# Side-chain replacements in a minibinder for an archaeal phage tail protein

The target is a phage tail protein, or possibly one domain of it, from a Nitrosopumilaceae archaeon. Its binding site consists mainly of strands and their connecting loops, and faces helices 1, 2 and 4 of an 84-residue minibinder.

Target sequence: MSINGNEVLILADTDGAGTFAAVASQTEASIDESNDIIDQSSKDARERKVAAGRYEASVSFGALFVPTDAAFTALKAALRNGTKIKLREQEQGTPIHEYLAVITSMTRDYPDQDNATISLEAAVDGAVTVI

Starting binder: SPPSPYIAQFKRIVKKLPKKILRIVNNYNKAANKRDPKAMEKAIEELEKAVEESDLDEESKRFLRRQIRGFKQFLEMIKEQLAQ

The two are predicted to dock like this:
């Protein structure tokens, strides 16, 4: 992911039919991707040979959330029901990536009646689709 | 898996924000909840000014500038939704 200062918003499919919305006041998302390494080296060669193994990705963001927010409601439901939810990455109004995810954690802090914060983490299920 | 560094930064910075900045963010959140783009825009402008006038360290100011860009993107989404 580029880190040139552009904001990336995470949108959630709120109805399972492609109605995407974002949590208000969210931070720029952090997306981590990696592959395991499979060693393919031969006993007859000095040089290491490798192949890509298991792909994995995760996403996280924080927000000063609004309780009646449709995206927040959908993400909370997905966490509590253990259901997959489609997420979309949007950069400066342009959708760039889309994938299914499992919400792995959501922390909600209420420092006073008018302020709430959330911290959300999700594991990508399968592949990231470029759009 | 371990928490994202961005989440840890978010939590640390929010704890040290001045009351003035928190009030303006609250005004933005209330406006967003009511889907009132004029009030959202006013709160964003007030937040920009308050951040630059504050005594916050540069890490905190950069964080809030990123938040402001996100607020502007959300505002544009709301405007588009209301125009339909």

All structures and binding effects here are model predictions, not experimental findings. Each trial modifies the best design so far, and only predicted improvements carry forward. Replaced residues belong to the binder, and the partners they contact belong to the target.

## Trial 1: Arg69Gln + Gly70Ala

On helix 4, Arg69 forms a salt bridge with target Glu7, which Gly70 grazes. Versus the starting design, the variant is predicted to bind about equally well. Both new residues only brush the target. A new hydrogen bond from binder Gln67 to the target Gln26 backbone may offset the lost bridge.

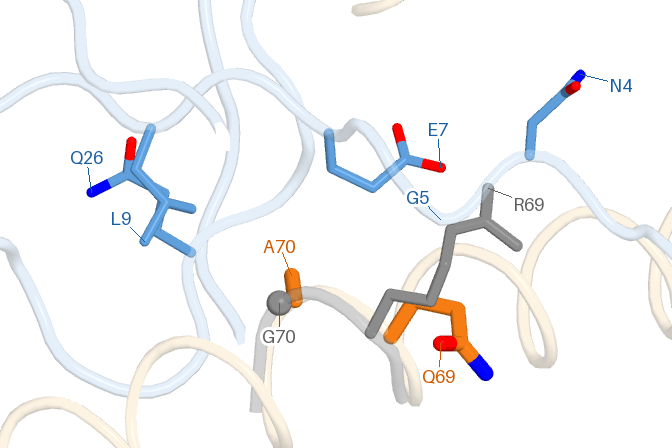
Arg69Gln + Gly70Ala near target Glu7, Leu9 and Gln26, with old side chains gray, new ones orange and target residues blue. These views use one predicted model apiece and draw its polar contacts as dashes; some don't hold up in repeat predictions, and the text doesn't count them.

## Trial 2: Asn26His + Gln67Asn

Asn26 on helix 2 skims target Asp114 and Asn115, and Gln67 rests on Thr27. The modelled complex is likely about as tight as before. His26 hydrogen-bonds to the Asp114 backbone and Asn67 still reaches Thr27, but binder Asn33 loses its bond to target Thr68, perhaps an even trade.

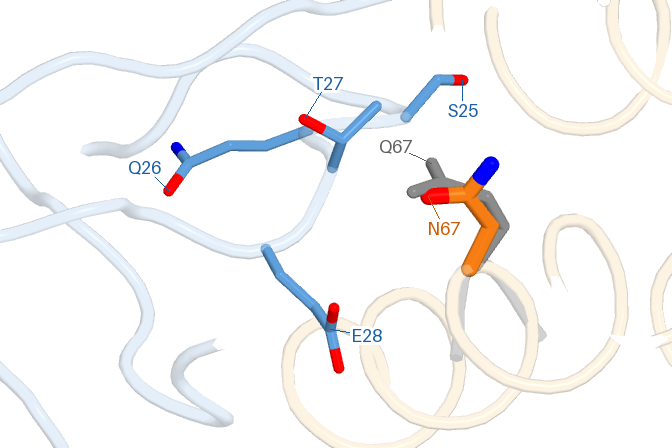
Gln67Asn beside target Gln26, Thr27 and Glu28.

## Trial 3: Leu22Lys + Phe74Glu

Leu22 on helix 2 grazes target Asn115, while Phe74 on helix 4 covers Ala22 and Ala24. Should these replacements be adopted, the target is expected to be held more weakly. No reliable pose emerges. Both exchange a hydrophobic group for a charge, which alanines would accommodate poorly.

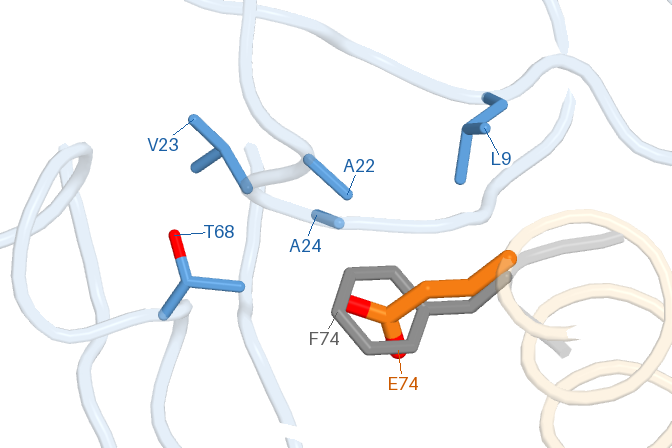
Phe74Glu by target Leu9, Ala22 and Ala24.

## Trial 4: Arg66Tyr + Gln73Met

On helix 4, Arg66 lightly contacts target Glu7 and Glu28, and Gln73 skims Glu7, Leu9 and the Gln92 region. Versus the best design so far, predicted binding is about equal. Tyr66 packs against Glu7 and Thr27, and Met73 against Glu7, Val8 and Leu9. Binder Phe10 leaves Thr27, possibly cancelling these gains.

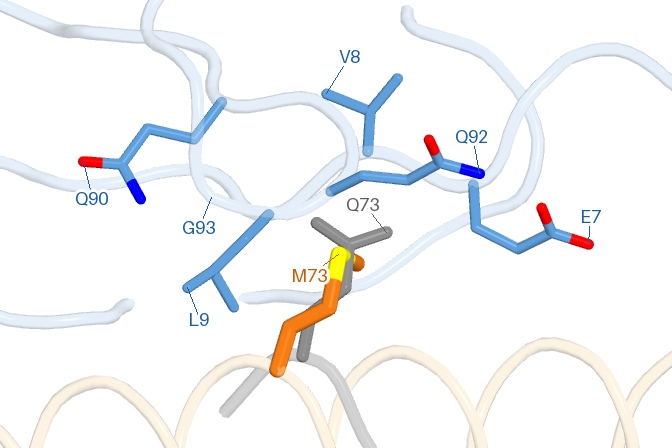
Gln73Met along target Glu7, Val8 and Leu9.

## Trial 5: Asn29Lys + Phe71Tyr

Asn29 on helix 2 hydrogen-bonds to target Ser25 and touches Val66. Phe71 on helix 4 also lies against Ser25. The computed complex is likely no different in strength. The pose shifts, leaving Lys29 without a stable partner and Tyr71 grazing Glu28. New packing by helix 1 may compensate.

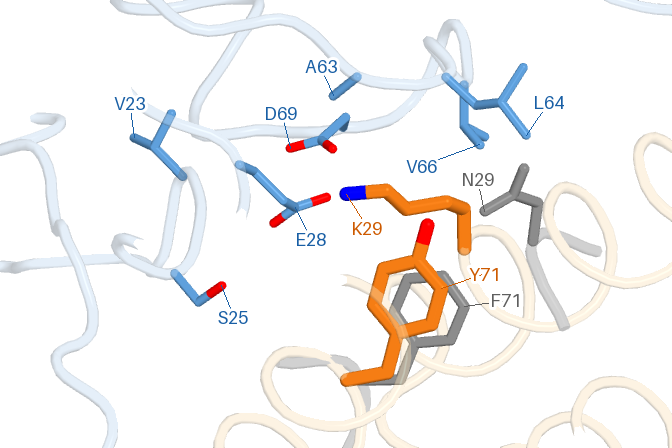
Asn29Lys + Phe71Tyr near target Ser25, Glu28 and Val66.

## Trial 6: Phe63Tyr + Arg66Tyr

Phe63 on helix 4 sits against target Thr27, and Arg66 brushes Glu7 and Glu28. With this pair, the predicted hold weakens. The binder's placement becomes uncertain. Since Tyr66 is tolerated in trial 4, the added hydroxyl at 63 is a suspect, though the combination could matter.

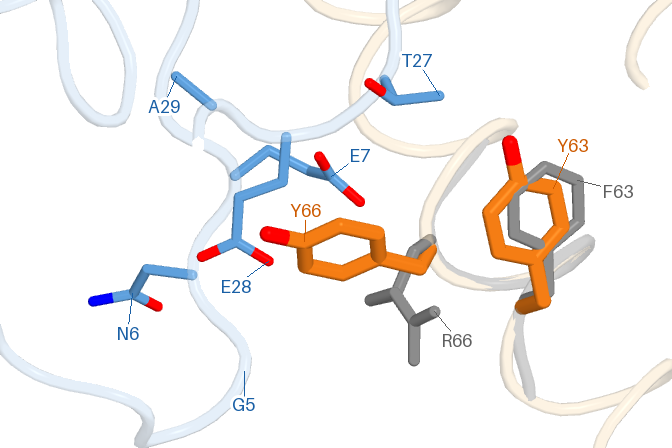
Phe63Tyr + Arg66Tyr, laid onto the earlier design's pose, near target Glu7, Thr27 and Glu28.

## Trial 7: Tyr6Ala + Phe74Glu

Tyr6 on helix 1 leans on target Ser30, and Phe74 covers Ala22 and Ala24. Versus the best design so far, the variant is predicted to bind worse. It finds no dependable pose. Sharing Glu74 with trial 3 suggests that an acid suits this patch poorly, although Ala6 also removes packing surface.

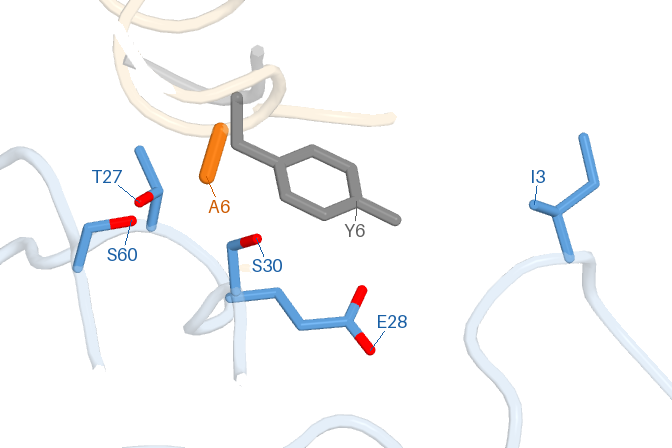
Tyr6Ala near target Thr27, Glu28 and Ser30.

## Trial 8: Phe71Trp + Phe74Tyr

Phe71 contacts target Ser25, and Phe74 contacts Ala22 and Ala24. The modelled complex is likely tighter, and both replacements carry forward. Trp71 hydrogen-bonds to Ser25, while Tyr74 packs against Leu9 and Ala22 and bonds to the Ala22 backbone. Rings bearing hydrogen-bond donors plausibly suit this mix of nonpolar surface and exposed oxygens.

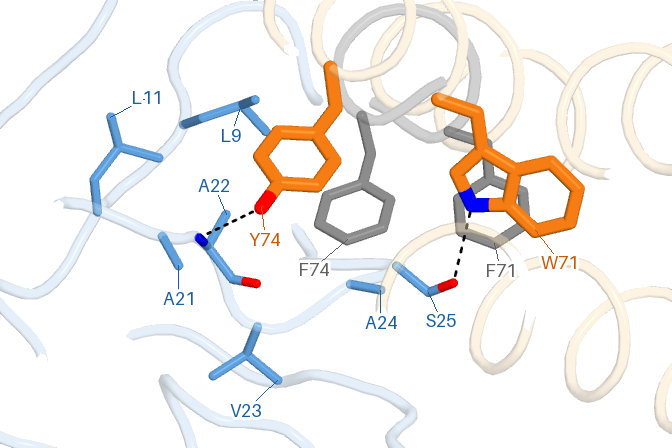
Phe71Trp + Phe74Tyr by target Leu9, Ala22 and Ser25.

## Trial 9: Asn29Met + Arg69Lys

Asn29 now touches target Ala24 and hydrogen-bonds to Ser25 and the Leu64 backbone. Arg69 pairs with Glu7. Should both replacements be adopted, the predicted hold is far weaker. No trustworthy pose remains. Methionine may crowd the site, or lysine may lack arginine's bonding geometry, but the effects cannot be separated.

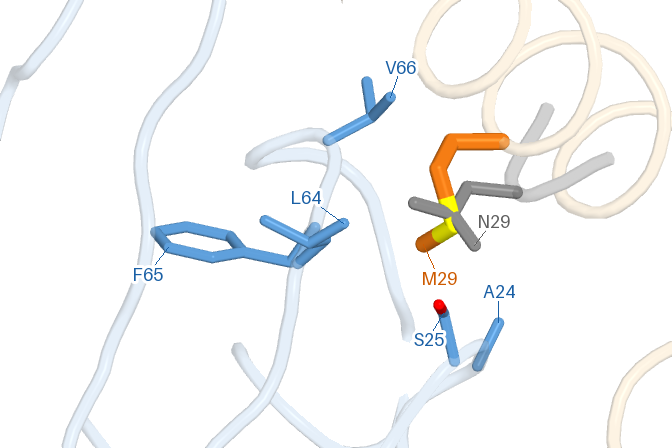
Asn29Met near target Ala24, Ser25 and Leu64.

## Trial 10: Phe10Val + Arg66Tyr

Phe10 on helix 1 spans target Thr27, Gly62, Ala63, Leu64 and Thr117, while Arg66 touches Asn6. Versus the best design so far, computed binding is worse. Tyr66 packs against Glu7 and Glu28, but Val10 retains only Thr27. Valine is probably too small to cover these strands.

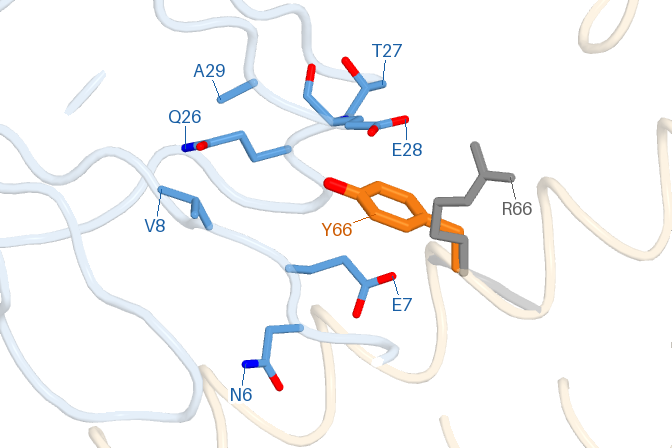
Arg66Tyr beside target Asn6, Glu7 and Glu28.

## Trial 11: Ile7Trp + Lys11Gln

On helix 1, Ile7 contacts target Ser60, Phe61 and Ser119, and Lys11 skims Thr107 and Ser119. The predicted complex is about as tight as the best design so far. Trp7 lies on Gly62, Ile118 and Ser119, and Gln11 hydrogen-bonds to Thr117. This surface apparently accepts a larger side chain without rewarding it.

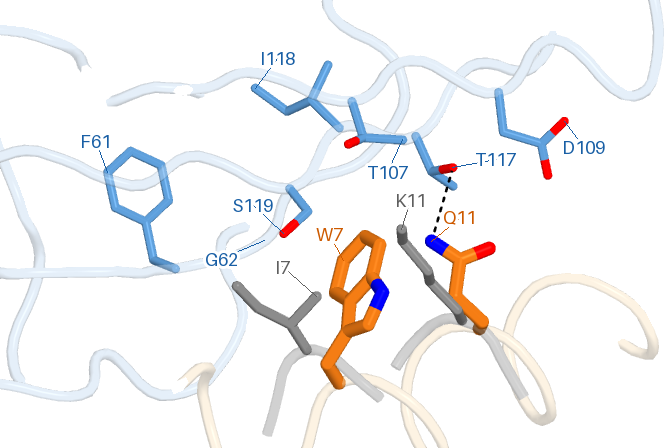
Ile7Trp + Lys11Gln over target Gly62, Thr117 and Ser119.

## Trial 12: Ala32Ser + Gln67Glu

Ala32 on helix 2 grazes target Ala24. Gln67 touches Ser25 and hydrogen-bonds to the Gln26 backbone. With these replacements, the target is expected to be held more weakly. Ser32 brushes Thr68, and Glu67 moves to Leu64. Glutamate cannot donate a hydrogen bond and may be repelled by nearby target Glu28.

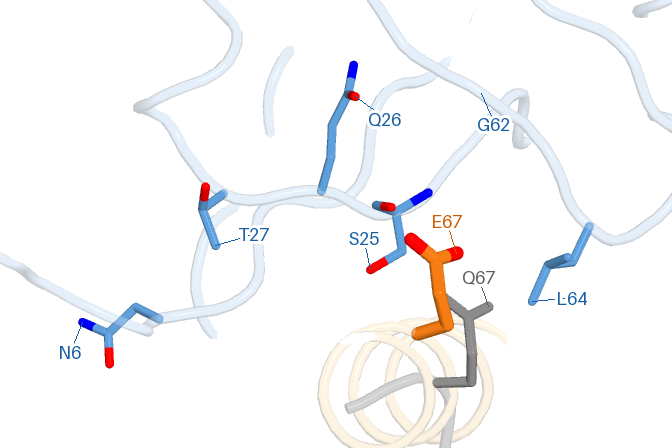
Gln67Glu near target Ser25, Gln26 and Leu64.

## Trial 13: Tyr6Leu + Asn29Ala

Tyr6 rests on target Glu28. Asn29 touches Ala24 and bonds to Ser25 and the Leu64 backbone. Versus the best design so far, the variant is predicted to bind far better, and both replacements stay. Leu6 packs against Thr27 and Glu28, Ala29 keeps Ala24, and binder Lys11 gains a salt bridge to target Asp109. Smaller side chains may let the helices seat better, outweighing the lost hydrogen bonds.

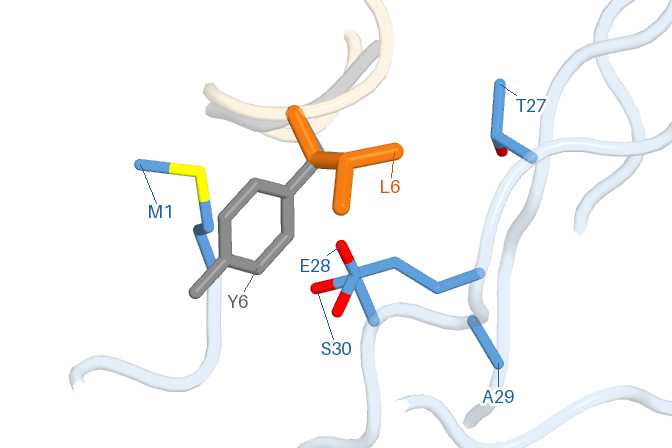
Tyr6Leu against target Thr27 and Glu28.

## Trial 14: Leu22Ile + Trp71Met

Leu22 contacts target Leu64, while Trp71 lies on Ser25 and hydrogen-bonds to the Gln26 backbone. The modelled complex is likely far looser. Ile22 shifts to Asn115, and Met71 finds no lasting contact. Losing the indole's broad face and hydrogen-bond donor is a plausible cause.

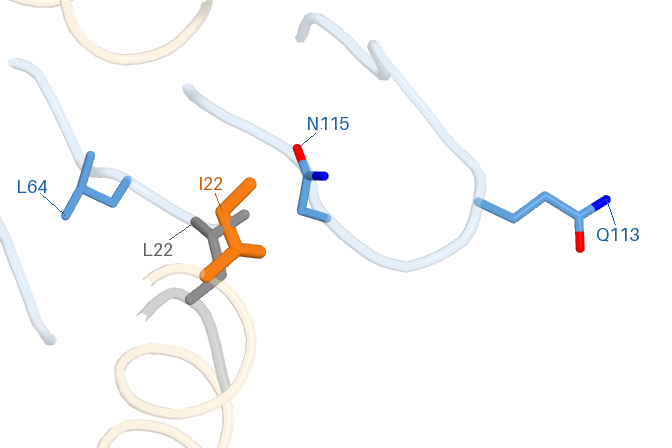
Leu22Ile near target Leu64 and Asn115.

## Trial 15: Leu22Asn + Arg69Phe

Leu22 packs against target Leu64, and Arg69 forms its salt bridge with Glu7. Should this pair be adopted, the predicted hold is far weaker. Asn22 only skims Asp114 and Asn115, and Phe69 touches Glu7 without balancing its charge. Trial 1 tolerates losing that bridge, so the bulky ring or the polar Asn22 may matter more.

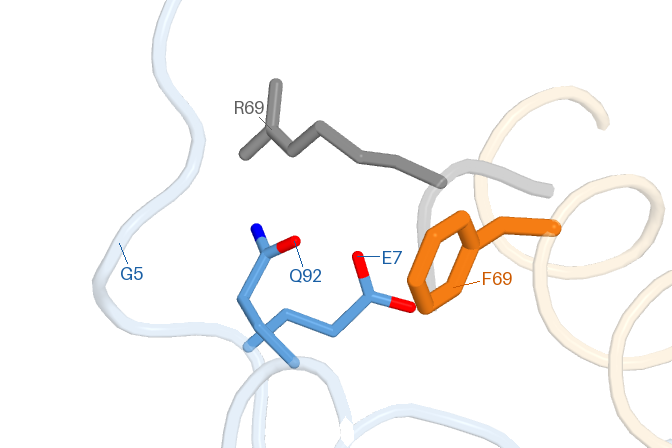
Arg69Phe beside target Gly5 and Glu7.

## Trial 16: Leu6Phe + Asn33Gln

Leu6 contacts target Thr27 and Glu28. Asn33 on helix 2 hydrogen-bonds to Thr68 and the Ala70 backbone. Versus the best design so far, predicted binding is worse. Phe6 lies along Glu28, Ala29 and Ser30, while Gln33 bonds to the Thr68 backbone and touches Asp69. Binder Gln67 leaves Thr27, suggesting that the extra bulk disturbs the fit.

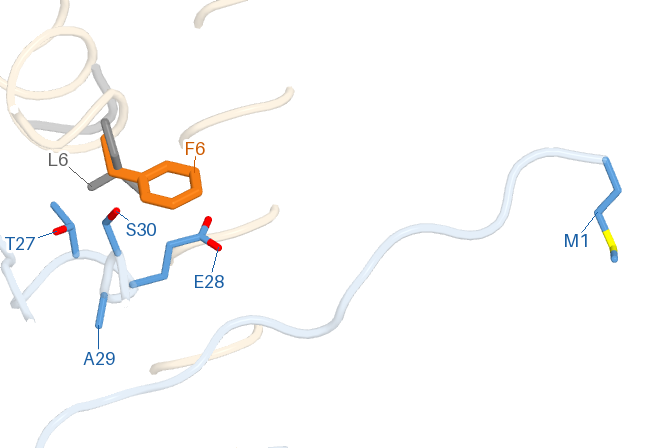
Leu6Phe along target Glu28, Ala29 and Ser30.

## Trial 17: Leu22Ile + Gln73Phe

Leu22 sits on target Leu64, and Gln73 touches Gln92 and hydrogen-bonds to its backbone. The computed complex is likely tighter, and both replacements are kept. Ile22 packs against Asn115 and Phe73 against Gln92. The ring may cover that loop better, though the contacts do not clearly explain the gain. Ile22 working here points to Met71 as the main liability in trial 14.

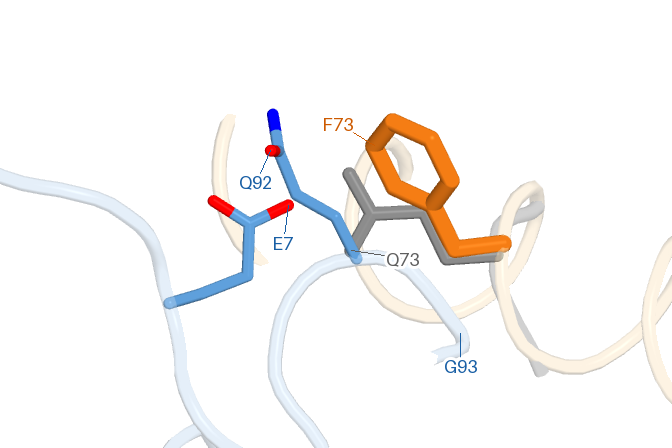
Gln73Phe by target Gln92 and Gly93.

## Trial 18: Ile22Ser + Arg66His

Ile22 contacts target Asn115. Arg66 now bonds to the Gly5 backbone, touches Glu7 and forms a salt bridge with Glu28. With these replacements, the expected hold is far weaker. Ser22 hydrogen-bonds to Asn115 and His66 to Glu7. These bonds probably cannot make up for the lost nonpolar packing and charge pairing.

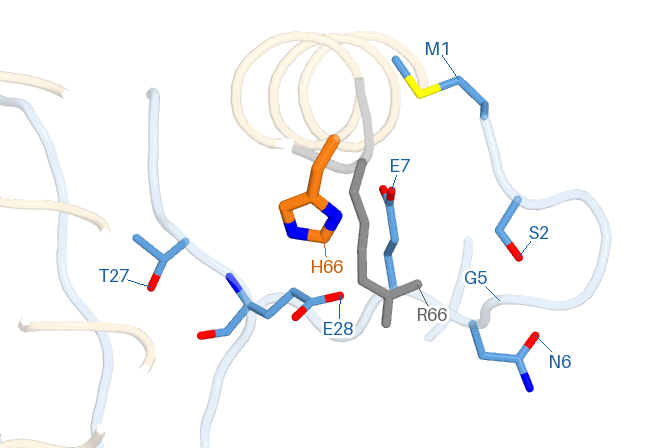
Arg66His near target Gly5, Glu7 and Glu28.

## Trial 19: Val14Leu + Gly70Ala

Val14 on helix 1 contacts target Leu64 and Thr117, and the Gly70 backbone hydrogen-bonds to Glu7. Versus the best design so far, the variant is predicted to bind far worse. Leu14 keeps the same partners and Ala70 packs against Glu7 and Leu9, but binder Arg66 and Gln67 lose contacts with Glu28. Added bulk may displace helix 4, though Ala70 is tolerated in trial 1's different setting.

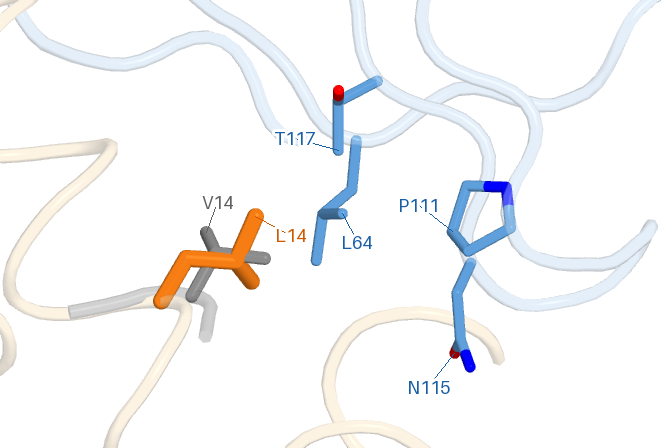
Val14Leu by target Leu64 and Thr117.

## The overall best design

The trial 17 design carries Tyr6Leu + Leu22Ile + Asn29Ala + Phe71Trp + Gln73Phe + Phe74Tyr. It is predicted to bind far better than the start, with a confidently modelled interface.

Final binder: SPPSPLIAQFKRIVKKLPKKIIRIVNNYAKAANKRDPKAMEKAIEELEKAVEESDLDEESKRFLRRQIRGWKFYLEMIKEQLAQ

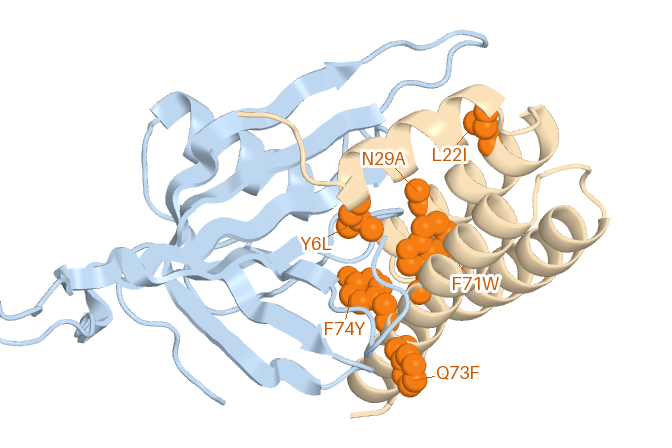
The final complex, with the target pale blue, the binder pale orange and side chains that differ from the start as orange spheres.

## What this target wants

Because every trial pairs replacements, preferences at single positions are inferences. On helix 4, the predictions favor donor-bearing aromatics: Trp71 at target Ser25 and Gln26, and Tyr74 at Leu9 and Ala22. Phe73 covers target Gln92, while Arg66, Gln67 and Arg69 complement the target's acidic Glu7 and Glu28.

On helices 1 and 2, they favor nonpolar side chains of fitting size: a large Phe10 over target Gly62 and Ala63, a medium Leu6 along Glu28 to Ser30, Val14 and Val25 against Leu64, Ile22 at Asn115, and a small Ala29.

The predictions argue against acids at binder positions 67 and 74, polar residues at 22, and removing the rings at 10 or 71. Extra bulk at 6, 14, 29 or 70 also looks risky, and an added hydrogen bond is no guarantee of tighter predicted binding.